A tryptophan on a loop of the ribosome-recycling factor of Bdellovibrio bacteriovorus was the most distinctive residue of the site examined here. Together with two adjacent tyrosines and a glutamate, it presented an aromatic, partly charged surface to a 69-residue helical minibinder. Nothing was measured: all structures and outcomes described here were computational predictions.

The target sequence was: MAIADVKKNAQAKMEKTLNSLSEELKKVRTGRAQVSMLDGIRVNYYGTPSPLSQVASISTPDAKSFLIAPWEVAILKDIEQAIIKSELGMAPMNDGKVIRLKVPDLTEERRKDLAKQVKKIAEEARVAVRMARRDANDEVKKLQKDKAVSEDEGKKAEADIQKVTDDFIKKVDQVAEEKEKAILTI

The starting binder was: MLEEIRRLLEEFKRAREALDSAEAQRAHRELKRLFREYKRQNPSGDFAELEALIAEEPPYMQAFVRRLQ

In the starting model, binder residues F12 and R16 of helix 1 and A24, Q25 and H28 of helix 2 gathered around target W71, while helix 4 lay against target Y45 and Y46. Each mutant was built on the running best and compared with it, and its changes were carried forward only where stated.

The first mutant combined K to S at position 32 with F to V at position 64. Binder K32, in helix 2, had hydrogen-bonded to target Y46 and formed a salt bridge with E72, while binder F64, in helix 4, rested against the same tyrosine. This mutant was predicted to bind more loosely, and it could not be placed reliably on the target. Shortening both side chains may have left Y46 poorly covered, though their effects were not separable.

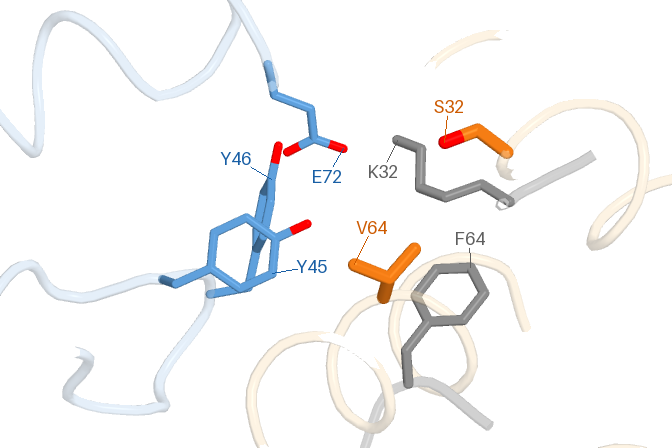
K to S at position 32 and F to V at position 64 beside target Y45, Y46 and E72, with old side chains gray, new ones orange and target residues blue. Throughout, dashed lines are the polar contacts of just the one model drawn; only those that persist from model to model count as bonds in the text.

The change of Q to G at position 25 removed a side chain that lay against target W71 and hydrogen-bonded to the backbone of P70. By the prediction, binding was probably looser than the running best's. No dependable arrangement emerged, but glycine cannot supply that side-chain bond and also tends to destabilize helices.

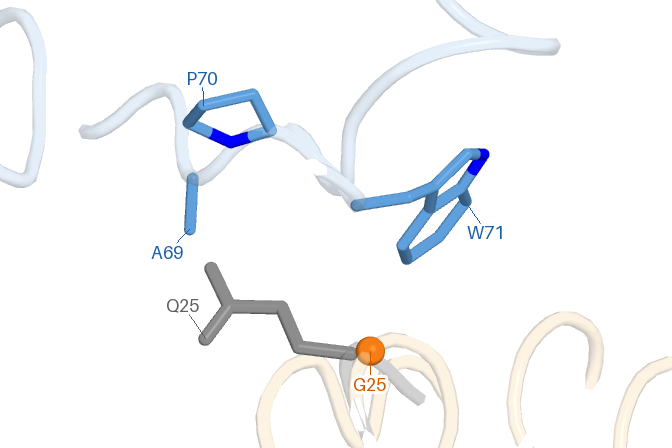
Q to G at position 25, with target A69, P70 and W71.

The next mutant paired H to I at position 28 with Y to W at position 60. The histidine had touched target W71 and E72, and the tyrosine target Y45 and Y46. Binding was expected to be stronger, and this mutant became the running best. In a shifted pose, binder I28 touched only E72, W60 extended its packing to target T48, and binder R16 hydrogen-bonded to target S50 and the Q54 backbone. Binder F12 left W71, and Q25 and K32 lost their hydrogen bonds. The new contacts apparently outweighed these losses, although neither change could be credited alone.

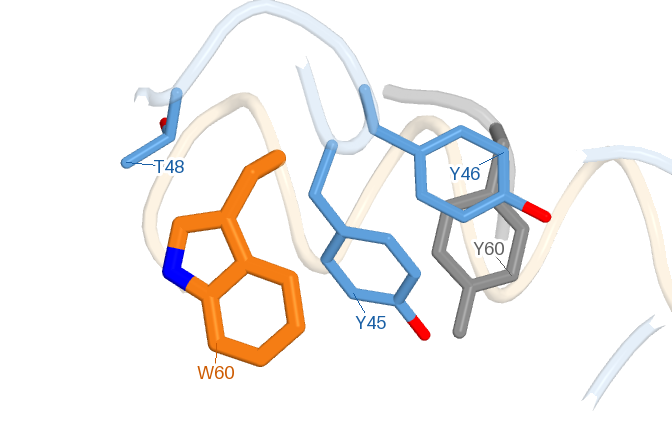
Y to W at position 60 near target Y45, Y46 and T48, with the old binder laid onto the new pose.

Three changes then came together: S to V at position 21, I back to H at position 28, and F to M at position 64. Binder S21 had hydrogen-bonded to target S57 and W71, the isoleucine had touched target E72, and the phenylalanine both Y46 and E72. With these swapped in, the design was modelled as a far stronger binder, and all three were kept. The pose moved again, with binder V21 against target A69 and binder M64 against Y46. H28 hydrogen-bonded to target Y45 and lay against W71 and E72, while binder F12, Q25 and K32 recovered their lost contacts and R16 gave up its new ones. Histidine, being both aromatic and polar, plausibly suited this junction, but its share of the gain was unknown.

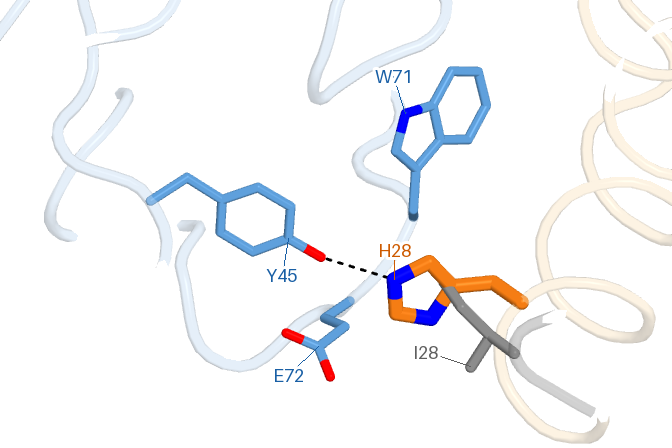
I to H at position 28, with target Y45, W71 and E72.

In helix 1, F to V at position 12 replaced a ring that rested on target W71. As a result, much of the predicted affinity was lost, and the model settled on no trustworthy complex. A short, branched valine probably could not reach the indole, and may also have supported the helix less well.

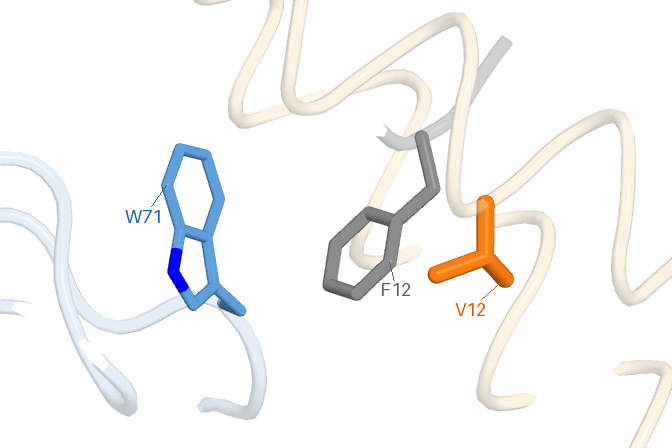
F to V at position 12, with target W71.

Another mutant carried K to L at position 32 and W to I at position 60. The lysine had bonded to target Y46 and E72, and the tryptophan had touched target Y45 and W71 and hydrogen-bonded to the Q54 backbone. It was predicted to bind far more loosely. Binder L32 only grazed E72, whereas I60 still met target Y45, Q54 and V55, and helix 4 lost contacts with Y46. Leucine's inability to form the lysine's polar bonds was a likely, though not isolated, cause.

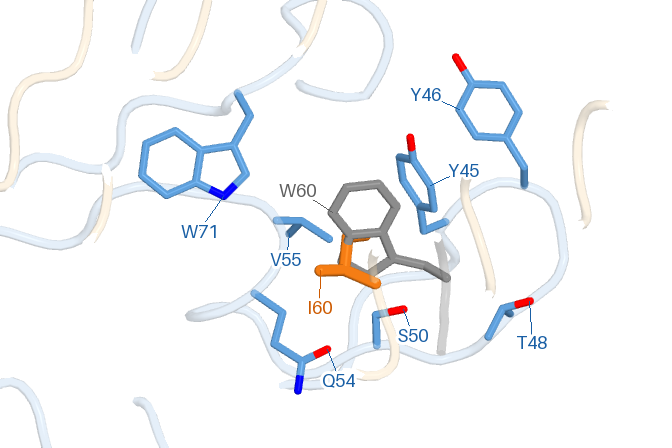
W to I at position 60, with target residues including Y45, Q54, V55 and W71.

R to H at position 67 altered a helix 4 residue that lay along target Y46 and hydrogen-bonded to its backbone. The model marked this mutant as probably looser than the running best. Binder H67 kept the packing without the bond, and the pose shifted, drawing binder Q25 and H28 off target W71. Arginine's reach may have helped to hold the binder in register.

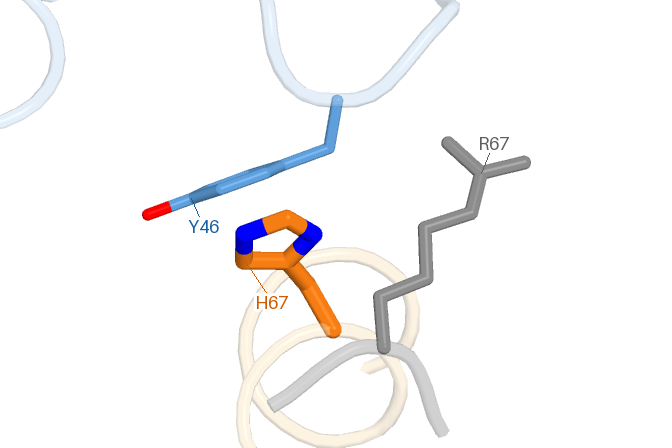
R to H at position 67 near target Y46, with the old binder laid onto the new pose.

A to L at position 63 enlarged a helix 4 residue that also touched target Y46. Binding was expected to be far weaker. The leucine met target T48 instead, and in the displaced pose binder Q25 and H28 parted from W71, with H28 also losing its bond to Y45. The branched side chain may have fitted poorly in the space that alanine had occupied.

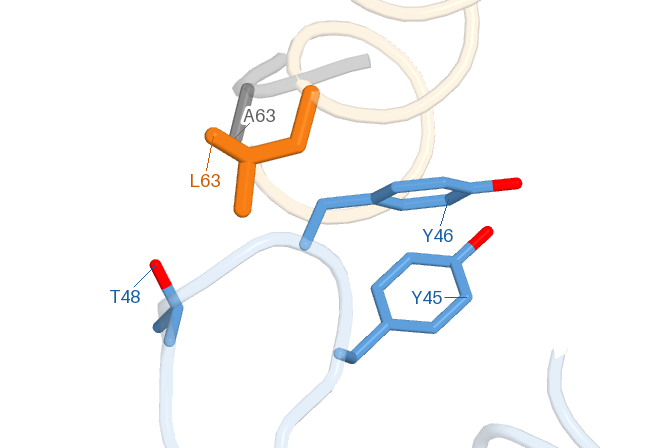
A to L at position 63, with target Y45, Y46 and T48.

M to S at position 64 shortened the neighbouring residue, another partner of target Y46. With serine swapped in, the design ended up a far weaker binder in the prediction. Binder S64 touched target Y45 instead, H28 lost its hold on Y45 and W71, and K32 lost its hydrogen bond to Y46. A small polar group presumably could not replace methionine's hydrophobic cover over the tyrosine.

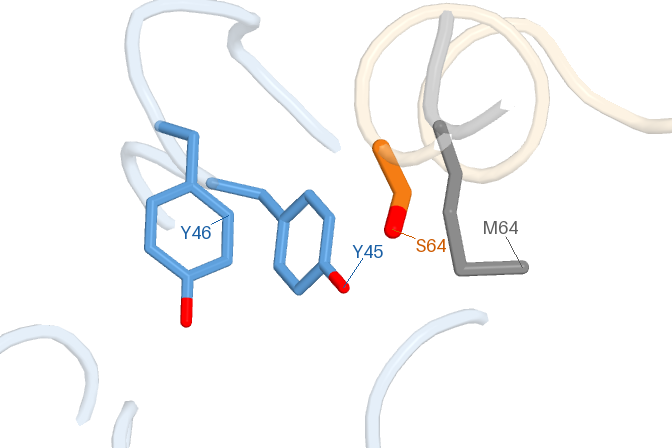
M to S at position 64, with target Y45 and Y46.

W to A at position 60 removed the binder indole that lay against target Y45 and W71, at a residue hydrogen-bonded to the Q54 backbone. Predicted affinity was gained as a result, and this mutant became the running best. Binder A60 touched Y45 and Q54 and bonded to Q54 through its own backbone. Binder M64 now reached Y45, L68 reached Y46 and K32 packed against E72, although A63 left Y46 and R67 lost its backbone bond there. The smaller residue perhaps let helix 4 settle more favorably across the tyrosines, in a seating that did not need the arginine's bond.

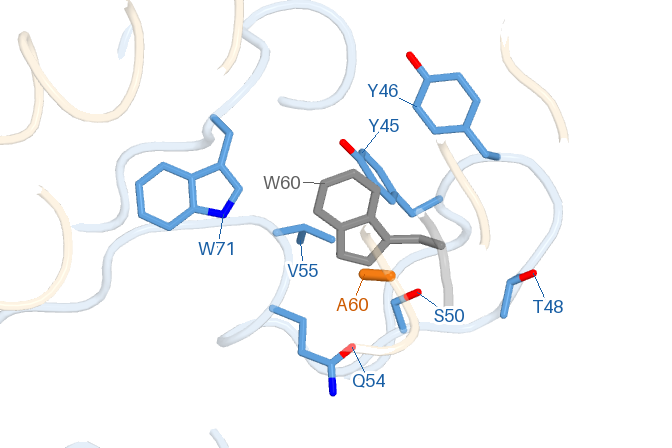
W to A at position 60, with target residues including Y45, Y46, Q54 and W71.

Q to H at position 25 exchanged the amide that hydrogen-bonded to the backbone of target P70 for a ring. The mutant was predicted to bind far more loosely. Histidine nevertheless kept the bond and added packing against target W71, while binder V21 lost touch with target A69. These contacts did not readily explain so large a drop.

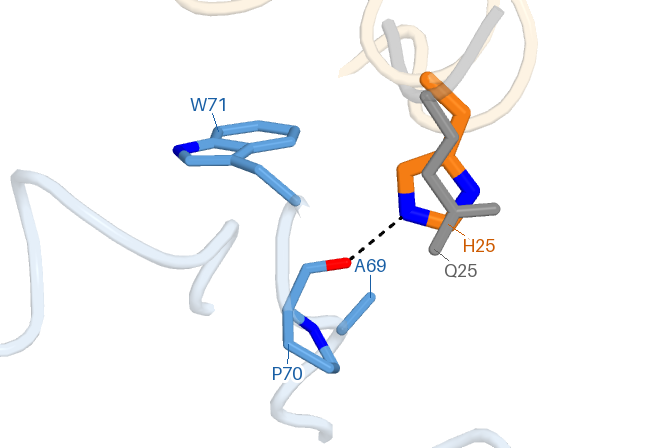
Q to H at position 25, with target A69, P70 and W71.

A to M at position 63 lengthened a residue that by then only skimmed target Y45, Y46 and T48. Binding was expected to be about on par with the running best's, so alanine stayed. Methionine rested on Y46, and binder R67 regained its backbone bond there without evident benefit. Methionine's flexibility may have let it fit where leucine had not, although the intervening change at position 60 could also have made room.

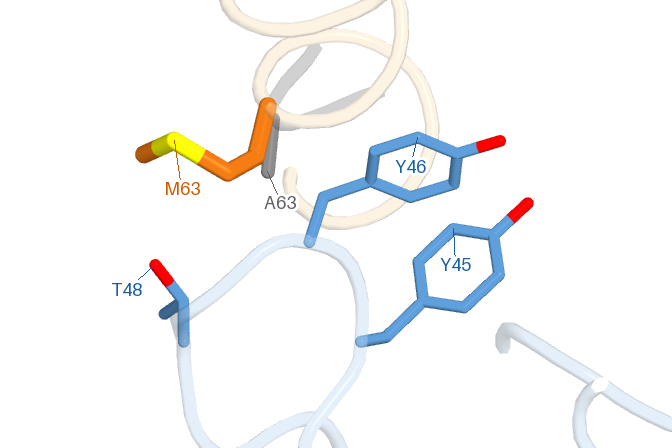
A to M at position 63, with target Y45, Y46 and T48.

Q to F at position 25 again replaced the glutamine bonded to target P70. With this substitution the design was computed to be a far weaker binder. The ring lay against P70 and W71 without a hydrogen bond, binder V21 left target A69, and binder K32 lost its bond to Y46. Taken with glycine and histidine, this suggested that the position needed both glutamine's hydrogen bond and its slender shape.

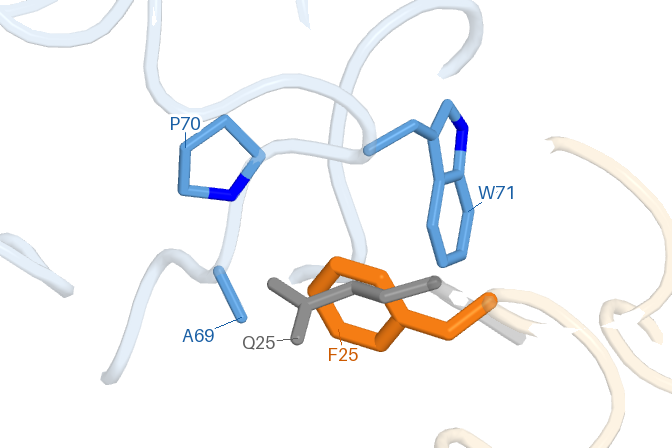
Q to F at position 25, with target A69, P70 and W71.

A further mutant joined A to M at position 24, H to N at position 28 and M to E at position 64. On the target, the alanine had touched W71, the histidine Y45, W71 and E72, and the methionine both tyrosines. The result was a large loss of predicted affinity. In an altered pose, binder M24 met target A69 and W71, binder N28 bonded to the W71 backbone, and binder E64 scarcely reached Y45. Binder A60 lost its bond to Q54, and L68 left Y46. Placing a charge beside the tyrosines or removing the bridging histidine could each have contributed, as could the added bulk at position 24.

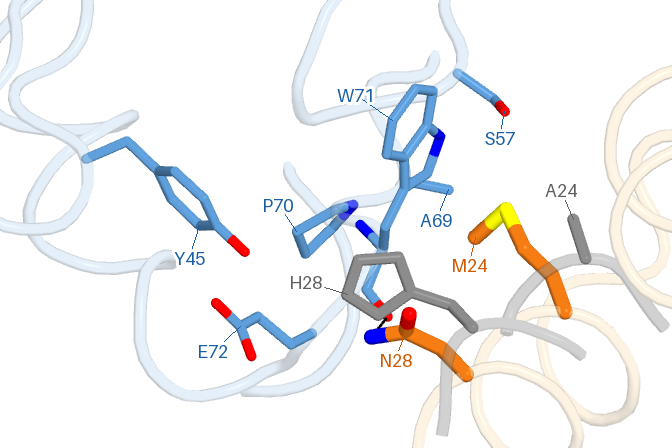
H to N at position 28 and A to M at position 24, with target residues including Y45, A69, W71 and E72.

A to G at position 60 was combined with V to Y at position 65. The alanine had engaged target Y45 and Q54, whereas the valine had no consistent target partner. This mutant was predicted to bind far more loosely. Binder G60 made only glancing contact, Y65 found no steady partner, and binder M64 and L68 came away from target Y45 and Y46 respectively. Glycine may have loosened helix 4, but an effect of the new tyrosine on the fold could not be excluded.

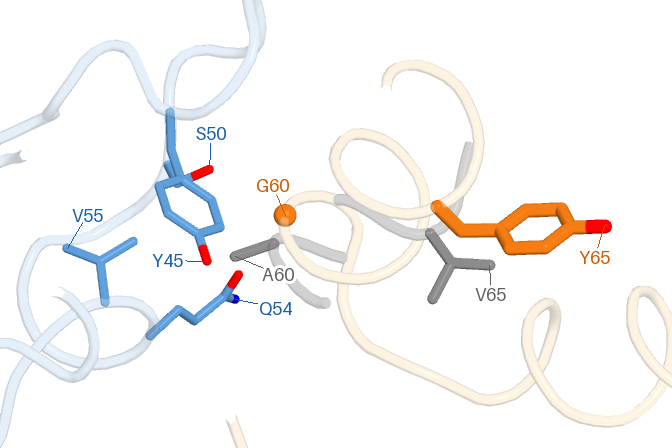
A to G at position 60 and V to Y at position 65, with target Y45, S50, Q54 and V55.

R to V at position 16 replaced a helix 1 side chain that lay against target W71. The prediction was that binding was probably far looser, and the binder's placement was too uncertain for contacts to be read. Arginine's long chain and flat, charged tip generally suit an indole ring, and the valine probably offered no equivalent.

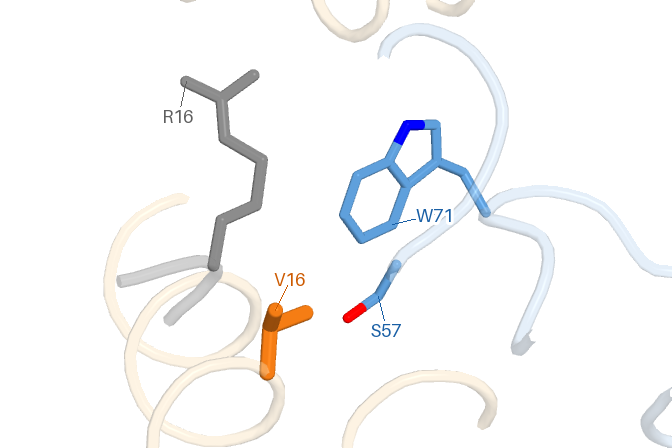
R to V at position 16, with target S57 and W71.

F to D at position 12 and R to V at position 67 altered residues that rested on target W71 and Y46 respectively. Binding was expected to be weaker than the running best's. Binder D12 made no lasting contact, V67 still touched Y46, and H28 gained a hydrogen bond to target E72. Loss of the ring beside W71 was a plausible cause, as with valine at position 12, although the two changes were not separated and the milder decline remained unexplained.

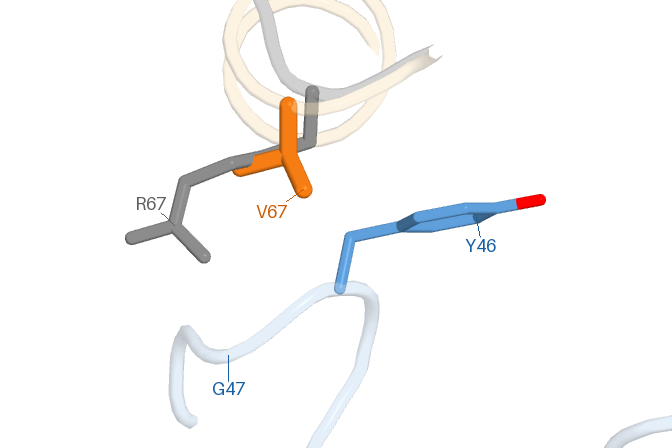
R to V at position 67, with target Y46 and G47.

The best design overall was the mutant that introduced alanine at position 60, and it was predicted to bind far more tightly than the start. Its net changes were S to V at position 21, Y to A at position 60 and F to M at position 64.

Its sequence was: MLEEIRRLLEEFKRAREALDVAEAQRAHRELKRLFREYKRQNPSGDFAELEALIAEEPPAMQAMVRRLQ

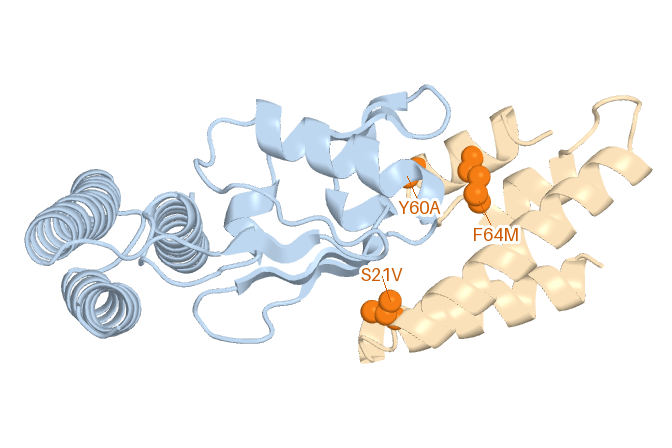
The whole final complex, with the target pale blue, the binder pale orange and the side chains that differ from the start as orange spheres.

The predictions favored a binder that enclosed target W71 with an aromatic ring at position 12, a long arginine at 16 and a small alanine at 24, with valine at 21 resting on target A69. Along helix 2 they favored specific polar partners: glutamine at 25 for the target P70 backbone, histidine at 28 between target Y45, W71 and E72, and lysine at 32 linking Y46 and E72. The evidence for positions 21, 24, 28 and 32 came only from combined changes. On helix 4, they favored alanine at 60 beside target Q54, a flexible hydrophobic methionine at 64 across both tyrosines, and arginine at 67 alongside binder L68 on target Y46. They disfavored short side chains at 12 and 16, glycine or rings at 25, small polar or acidic residues at 64, histidine at 67, and leucine at 63, where methionine was tolerated.